The target was an Ig-like C2-type domain of human CEACAM5, a cell adhesion molecule well known as a tumour marker. The site lay mostly on its beta strands and the adjoining loops.

Target sequence: PTISPSYTYYRPGVNLSLSCHAASNPPAQYSWLIDGNIQQHTQELFISNITEKNSGLYTCQANNSASGHSRTTVKTIT

Starting nanobody (VHH): QVQLVESGGGLVQAGGSLRLSCAASGSDYSLNHVGWYRQAPGKQRDFLAVIDGEDITNYADSVKGRFTISRDNAKNTAYLQMNSLKVEDTAVYYCAADFEVEDSELYWGQGTQVTVSS

Predicted starting complex, target first:
């Protein structure tokens, strides 16, 4: 899967909006993990008013009935 | 089976240094993103440092200037050099990493204890 947007660096106080896309048939079911912890089971991840505590490794999992695929990215709030 | 194994922890005096290693085994692929975290008893896991696939690094303010993350893909190992250690650095240290392959999962090590005494 791919994660959009690809920006690594964010200012504190803005909103973080990520989307995950996998080319999959049947369409994938998505999950977001931050630092290994499941946050949501959605294609989009939204966090308002981010702080330095939101820095970390963000993983999207894209699953269908036969397989699981993942992509991890870094988001750094400075 | 892919595993990350931390090593290099132990007991050290305040002001001292340690180098932690995070060695990958069971993978045919090189480490990509690597992060270091720590967790003291009764506290949440804290982010410390990250290195991306292009060797760009970032650090938490609490360790900036004292800790250095690096990666040696020839050895499939990442490192955390910890200098000027303080008693408050006492914790279990974890590495997390994915690999240079499509759809890599994020893997976690089991942790290594670091104890800093005064």
């Amino acid at each position: 899967p791919t994660i959009s947007p690809s920006y690594t660096y964010y200012r504190p106080g803005v909103n973080l909006s990520l989307s995950c896309h996998a080319a999959s048939n049947p369409p994938a079911q998505y999950s977001w993990l931050i630092d290994g912890n499941i946050q949501q089971h959605t294609q989009e991840l939204f966090i308002s008013n981010i702080t330095e505590k939101n820095s970390g490794l963000y993983t999207c999992q894209a699953n269908n009935s036969a397989s699981g695929h993942s992509r991890t990215t870094v988001k750094t709030i400075t | 089976q892919v595993q990350l194994v931390e090593s290099g922890g132990g007991l050290v005096q305040a002001g001292g240094s340690l180098r932690l290693s995070c060695a990958a085994s069971g993978s045919d692929y090189s480490l990509n993103h690597v992060g270091w975290y720590r967790q003291a008893p009764g506290k949440q896991r804290d982010f410390l440092a990250v290195i991306d696939g292009e060797d760009i690094t970032n650090y938490a303010d609490s360790v900036k200037g004292r800790f250095t993350i690096s990666r040696d893909n020839a050895k499939n190992t990442a490192y955390l050099q910890m200098n000027s250690l303080k008693v408050e650095d006492t914790a279990v240290y974890y590495c997390a990493a994915d690999f240079e392959v499509e759809d890599s999962e994020l893997y976690w090590g089991q942790g290594t204890q670091v104890t800093v005494s005064s």

Numbering runs sequentially along each chain, not by an antibody scheme. All structures and binding effects were computed, not measured. Each design was built on and compared with the best so far, the template.

The first design carried D52S in CDR2. The starting nanobody had no reliable pose, so none of its residues, Asp52 included, had known contacts. With D52S applied, predicted binding was roughly maintained. The pose stayed uncertain, and the template was kept.

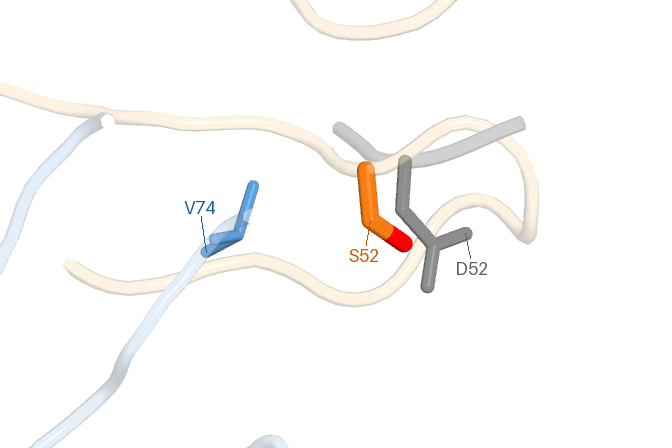
D52S beside target Val74, with the old side chain gray, the new one orange and target residues blue. In every panel, a dashed line is a polar contact in that particular model; the text goes by what most predictions agree on, which may be fewer bonds.

Next came I56L in CDR2 with S104F and L106I in CDR3. Here the deal was that the variant was predicted to bind worse. Without a dependable pose, contacts could not explain why.

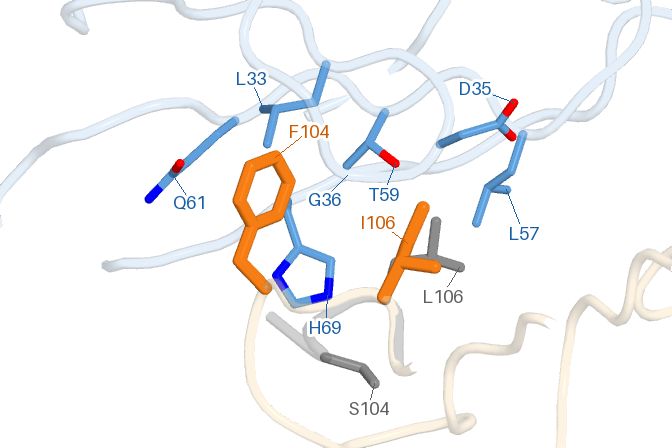
L106I and S104F near target Leu57, Thr59 and His69, with the old binder laid onto the new pose.

N58H replaced a CDR2 asparagine. With it in place, the modelled target was engaged about as well as by the template. His58 rested against target Thr78, but the mutation was not carried forward.

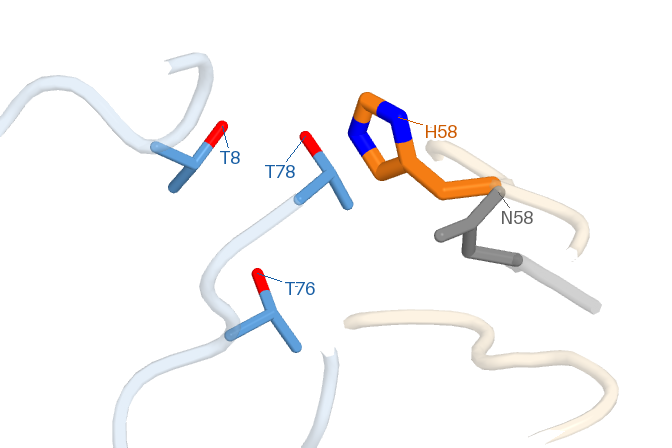
N58H with target Thr8, Thr76 and Thr78.

H33S, N58T and L106N changed a residue in each CDR. Relative to the template, predicted binding deteriorated. The pose remained unresolved, and no single mutation could be blamed.

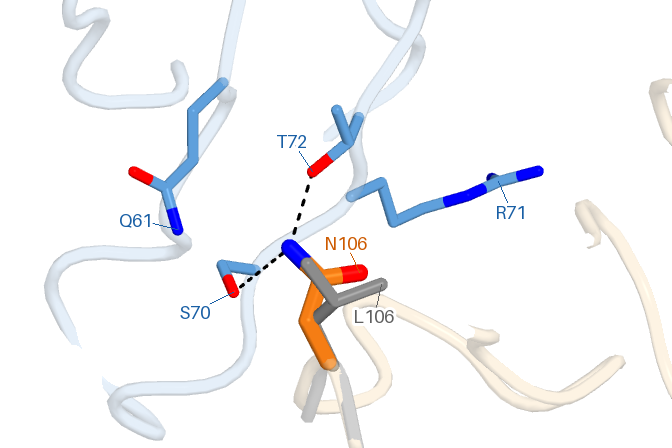
L106N near target Ser70, Arg71 and Thr72, with the old binder laid onto the new pose.

Then N58L was combined with A96S and D103N in CDR3. Against the template, this variant was expected to bind more weakly. Again there were no trustworthy contacts to interpret.

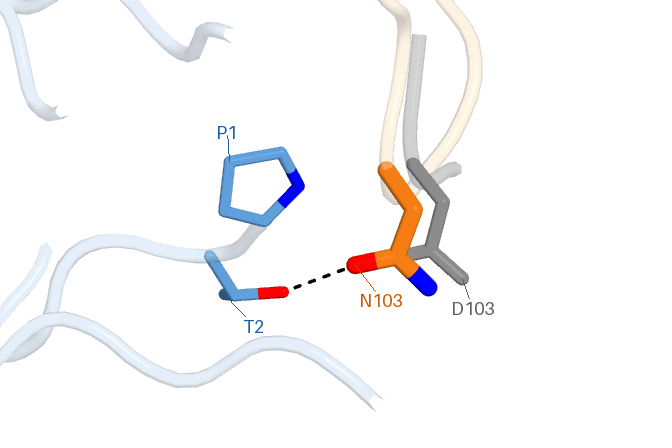
D103N near target Pro1 and Thr2, with the old binder laid onto the new pose.

G35F in CDR1 came with S104L and L106V. With these applied, computed binding was reduced. No clear pose emerged, and the starting sequence remained the template.

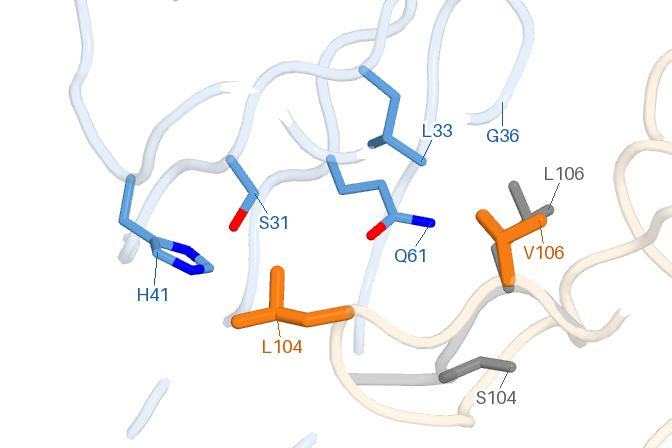
S104L and L106V near target Leu33, Gly36 and Gln61, with the old binder laid onto the new pose.

The following design paired N58H with F99L and E105Y in CDR3, still at positions without known contacts. This one was predicted to bind better and became the template. His58 lay against target Thr76, while Tyr105 hydrogen-bonded to the backbone of target Gly68 and leaned on Ser70. Leu99 made no lasting contact. Since N58H alone had changed little, at least one CDR3 mutation probably contributed.

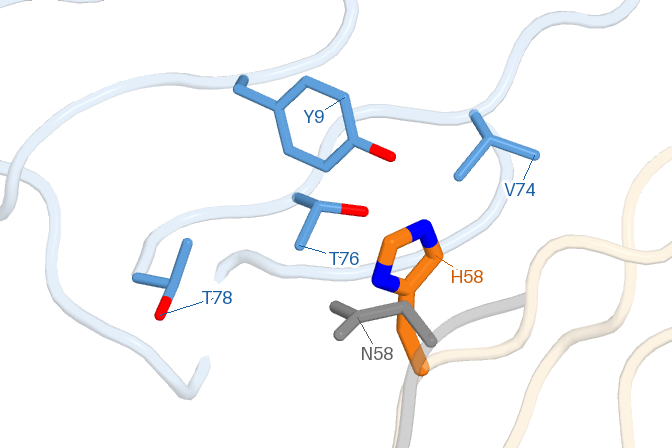
N58H with target Tyr9, Val74, Thr76 and Thr78.

D28S altered a CDR1 aspartate with no persistent target contact. In the model, the target was engaged about as well as before. Ser28 also stayed off the interface, which likely explains the indifference. Tyr105 gained some packing against target Gly68, but the template stood.

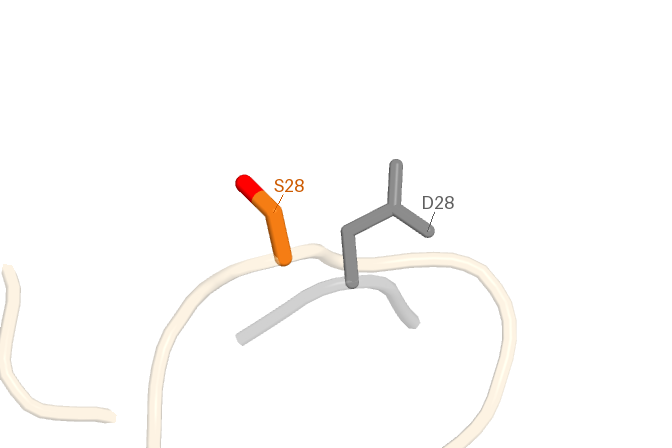
D28S, with no target residue close enough to draw.

D103Y replaced a CDR3 aspartate that hydrogen-bonded to and sat against target His69. Predicted binding deteriorated sharply, and the pose became unreliable. A short carboxylate is a good partner for histidine, and a bulky, neutral ring presumably could not stand in for it.

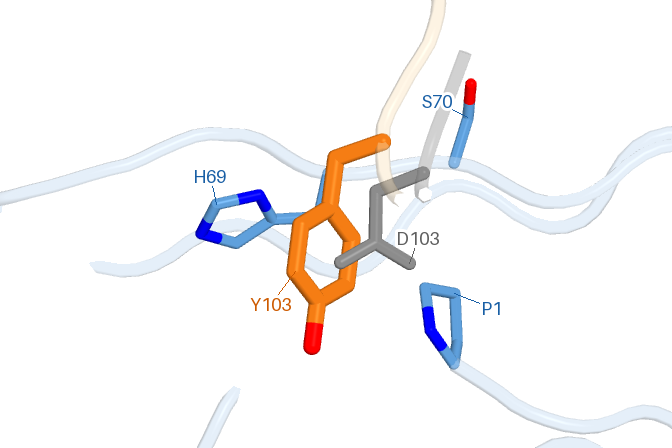
D103Y with target Pro1, His69 and Ser70.

G35N, I56Y and D98S came together. Gly35 had grazed target Leu57, Ile56 had brushed Tyr9, and Asp98 had rested on Thr72. The variant was computed to bind far more weakly than the template and had no settled pose. Crowding at 35 or 56, or lost packing at 98, could each have been responsible.

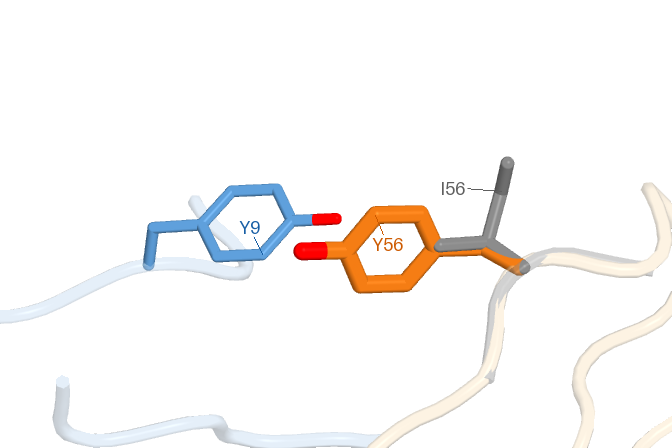
I56Y near target Tyr9, with the variant laid onto the earlier design's pose.

Y105E restored the original glutamate in place of the tyrosine that touched target Gly68 and Ser70. With it applied, predicted binding was reduced, and the pose was no longer dependable. His58 and Leu99 were still present, so this isolated a contribution from Tyr105. Its ring offers a broad packing surface and its hydroxyl can donate a hydrogen bond, features glutamate lacks.

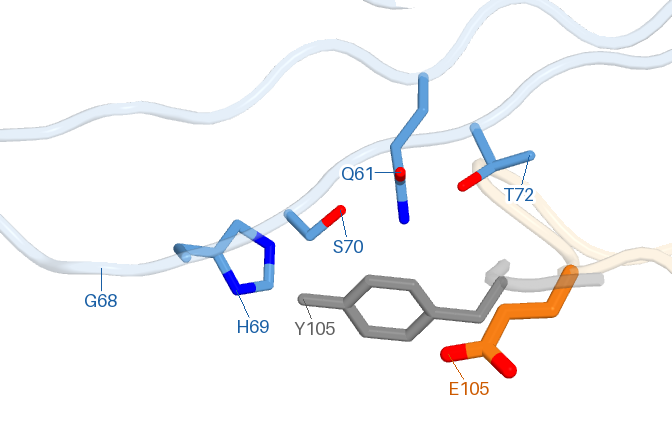
Y105E with target Gln61, Gly68, His69, Ser70 and Thr72.

S104E changed a serine in light contact with target Ser70 and Arg71. This variant was predicted to bind much worse, with no credible pose. A nearby arginine might seem to invite glutamate, but a longer, charged side chain may not have fitted so close to the target strand.

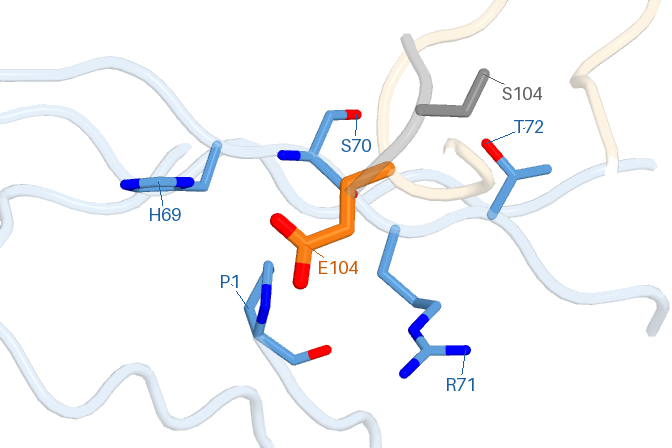
S104E near target His69, Ser70 and Arg71, with the variant laid onto the earlier design's pose.

Y59T replaced a CDR2 tyrosine that had no stable target contact. With it in place, the modelled target was engaged better, and this became the template. The new threonine only skimmed target Glu52, but framework Asp61 now lay against that glutamate and hydrogen-bonded to it through its own backbone. The benefit was probably indirect, with removal of the large tyrosine letting this stretch settle closer.

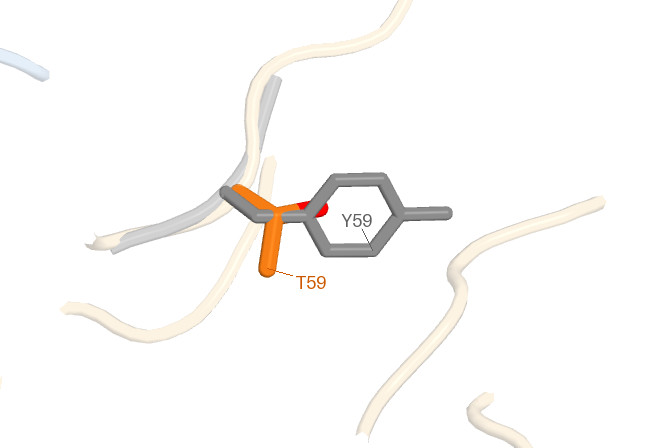
Y59T, with no target residue close enough to draw.

D103Q returned to the aspartate bonded to target His69. Relative to the template, computed binding fell steeply, and the pose was lost. Glutamine can form hydrogen bonds but is longer and uncharged. Together with the tyrosine result, this suggested that aspartate's reach, charge or both mattered.

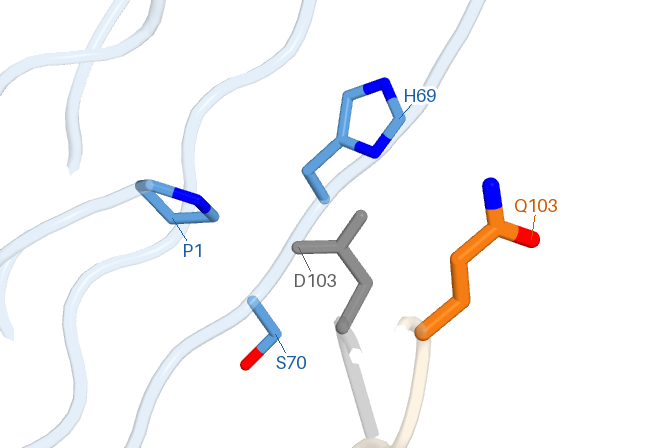
D103Q with target Pro1, His69 and Ser70.

D52S was then tried on the current template, where binder Asp52 just reached target Val74. The variant was predicted to bind far tighter and took over as the template. Ser52 nestled against Val74, while binder His33 gained a hydrogen bond to the backbone of target Thr72 and packing against Thr72 and Thr73. Burying a charge beside valine is costly, so a small neutral residue plausibly allowed a closer fit. The same mutation had done little at the outset, perhaps because it needed an established pose.

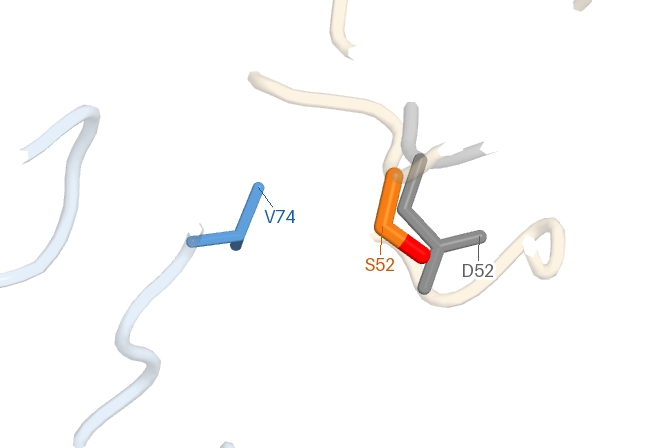
D52S with target Val74.

H58Q replaced a histidine that by now hydrogen-bonded to target Glu52 and Ser55 and lay against both, as well as Thr76. With H58Q applied, predicted binding was greatly reduced. Gln58 kept the Ser55 bond, touched Thr76 and Thr78, and bonded to the backbone of Ile77, but it let go of Glu52. The binder also lost the hydrogen bonds from Asp61 to target Glu52 and from Asp103 to the target Ser70 backbone. Histidine's rigid ring, bridging Glu52 and Ser55, may have held the wider interface in register.

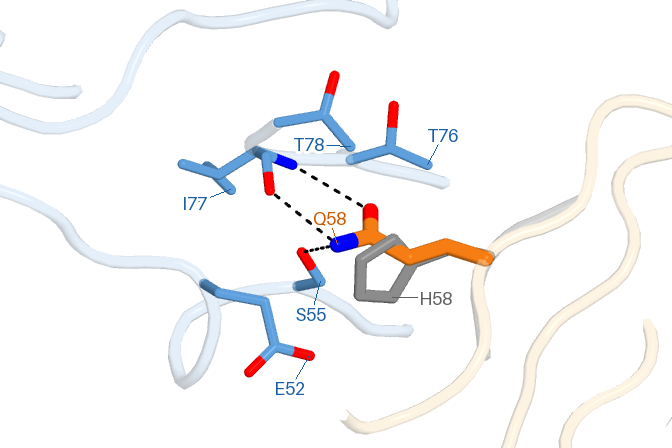
H58Q with target Glu52, Ser55, Thr76, Ile77 and Thr78.

Another design combined I56Y, S104G and L106F. Ile56 had sat against target Thr8 and Tyr9, Ser104 had made backbone hydrogen bonds with Ser70, and Leu106 had rested on Leu57. This variant was expected to bind much worse, and its pose was indeterminate. The aromatic rings may have crowded their sites, or glycine may have loosened the loop, but the effects could not be separated.

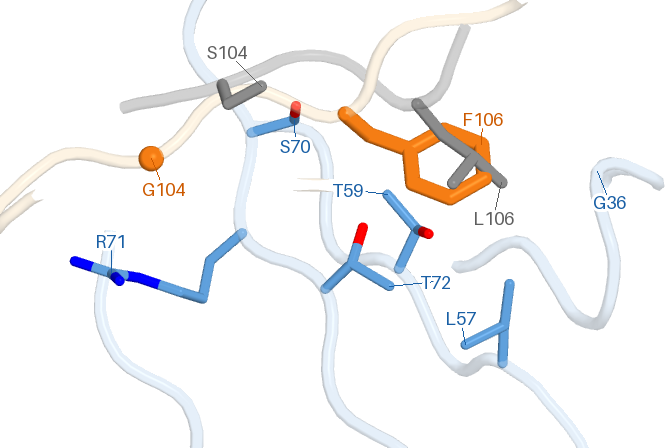
L106F and S104G with target Gly36, Leu57, Thr59, Ser70, Arg71 and Thr72.

T59H changed the binder threonine that skimmed target Glu52. With it in place, the modelled target was engaged about as well as by the template, which was kept. His59 made the same faint contact, suggesting that the earlier gain owed more to losing tyrosine than to anything specific about threonine.

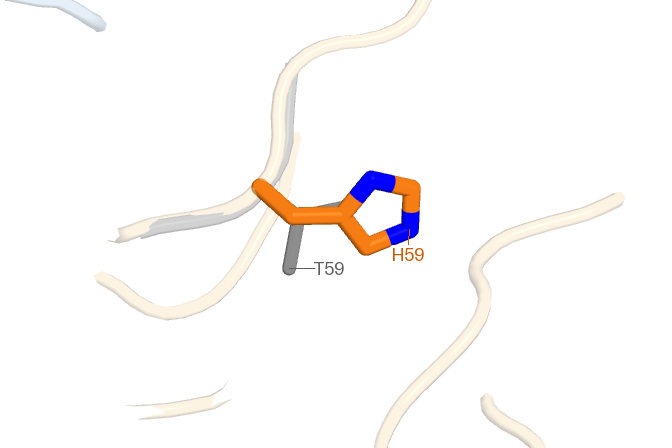
T59H, with no target residue close enough to draw.

The best design overall carried D52S, N58H, Y59T, F99L and E105Y. It had a confidently modelled interface and was predicted to bind far better than the start, although F99L was never tested alone.

Final sequence: QVQLVESGGGLVQAGGSLRLSCAASGSDYSLNHVGWYRQAPGKQRDFLAVISGEDITHTADSVKGRFTISRDNAKNTAYLQMNSLKVEDTAVYYCAADLEVEDSYLYWGQGTQVTVSS

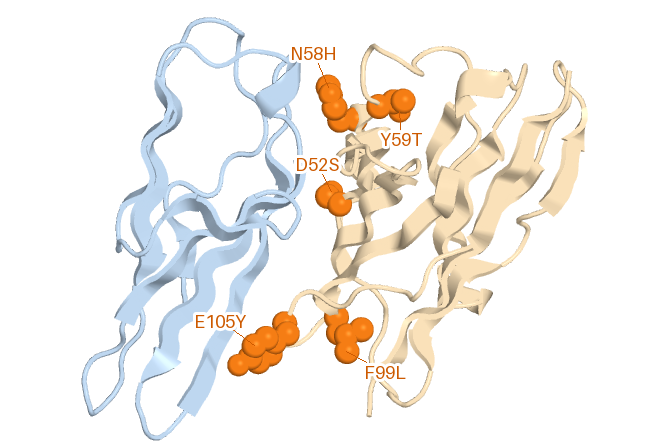
The final complex, with the target pale blue, the binder pale orange and side chains differing from the start as orange spheres.

So what did this target want? In CDR2, the predictions favored histidine at 58 to bridge target Glu52 and Ser55, a small neutral serine at 52 against Val74, and threonine or histidine over tyrosine at 59. In CDR3, they favored aspartate at 103 for target His69, serine at 104 with its backbone paired to Ser70, and tyrosine at 105 packed beside it.

Other binder contacts were modelled but not tested singly. His33 and Asp98 met target Thr72, Val50 and Leu106 covered Leu57, and Ile56 lay against Thr8 and Tyr9. From the framework, Tyr37, Arg45 and Trp108 engaged the target's Asp35 to Asn37 stretch, and Phe47 rested on Ser55 and Gly56.

On the binder, the predictions argued against aspartate at 52, glutamine at 58, tyrosine or glutamine at 103, and glutamate at 104 or 105. Tyrosine at 56 and replacements at 106 also looked unfavorable, but only ever in combination with other mutations.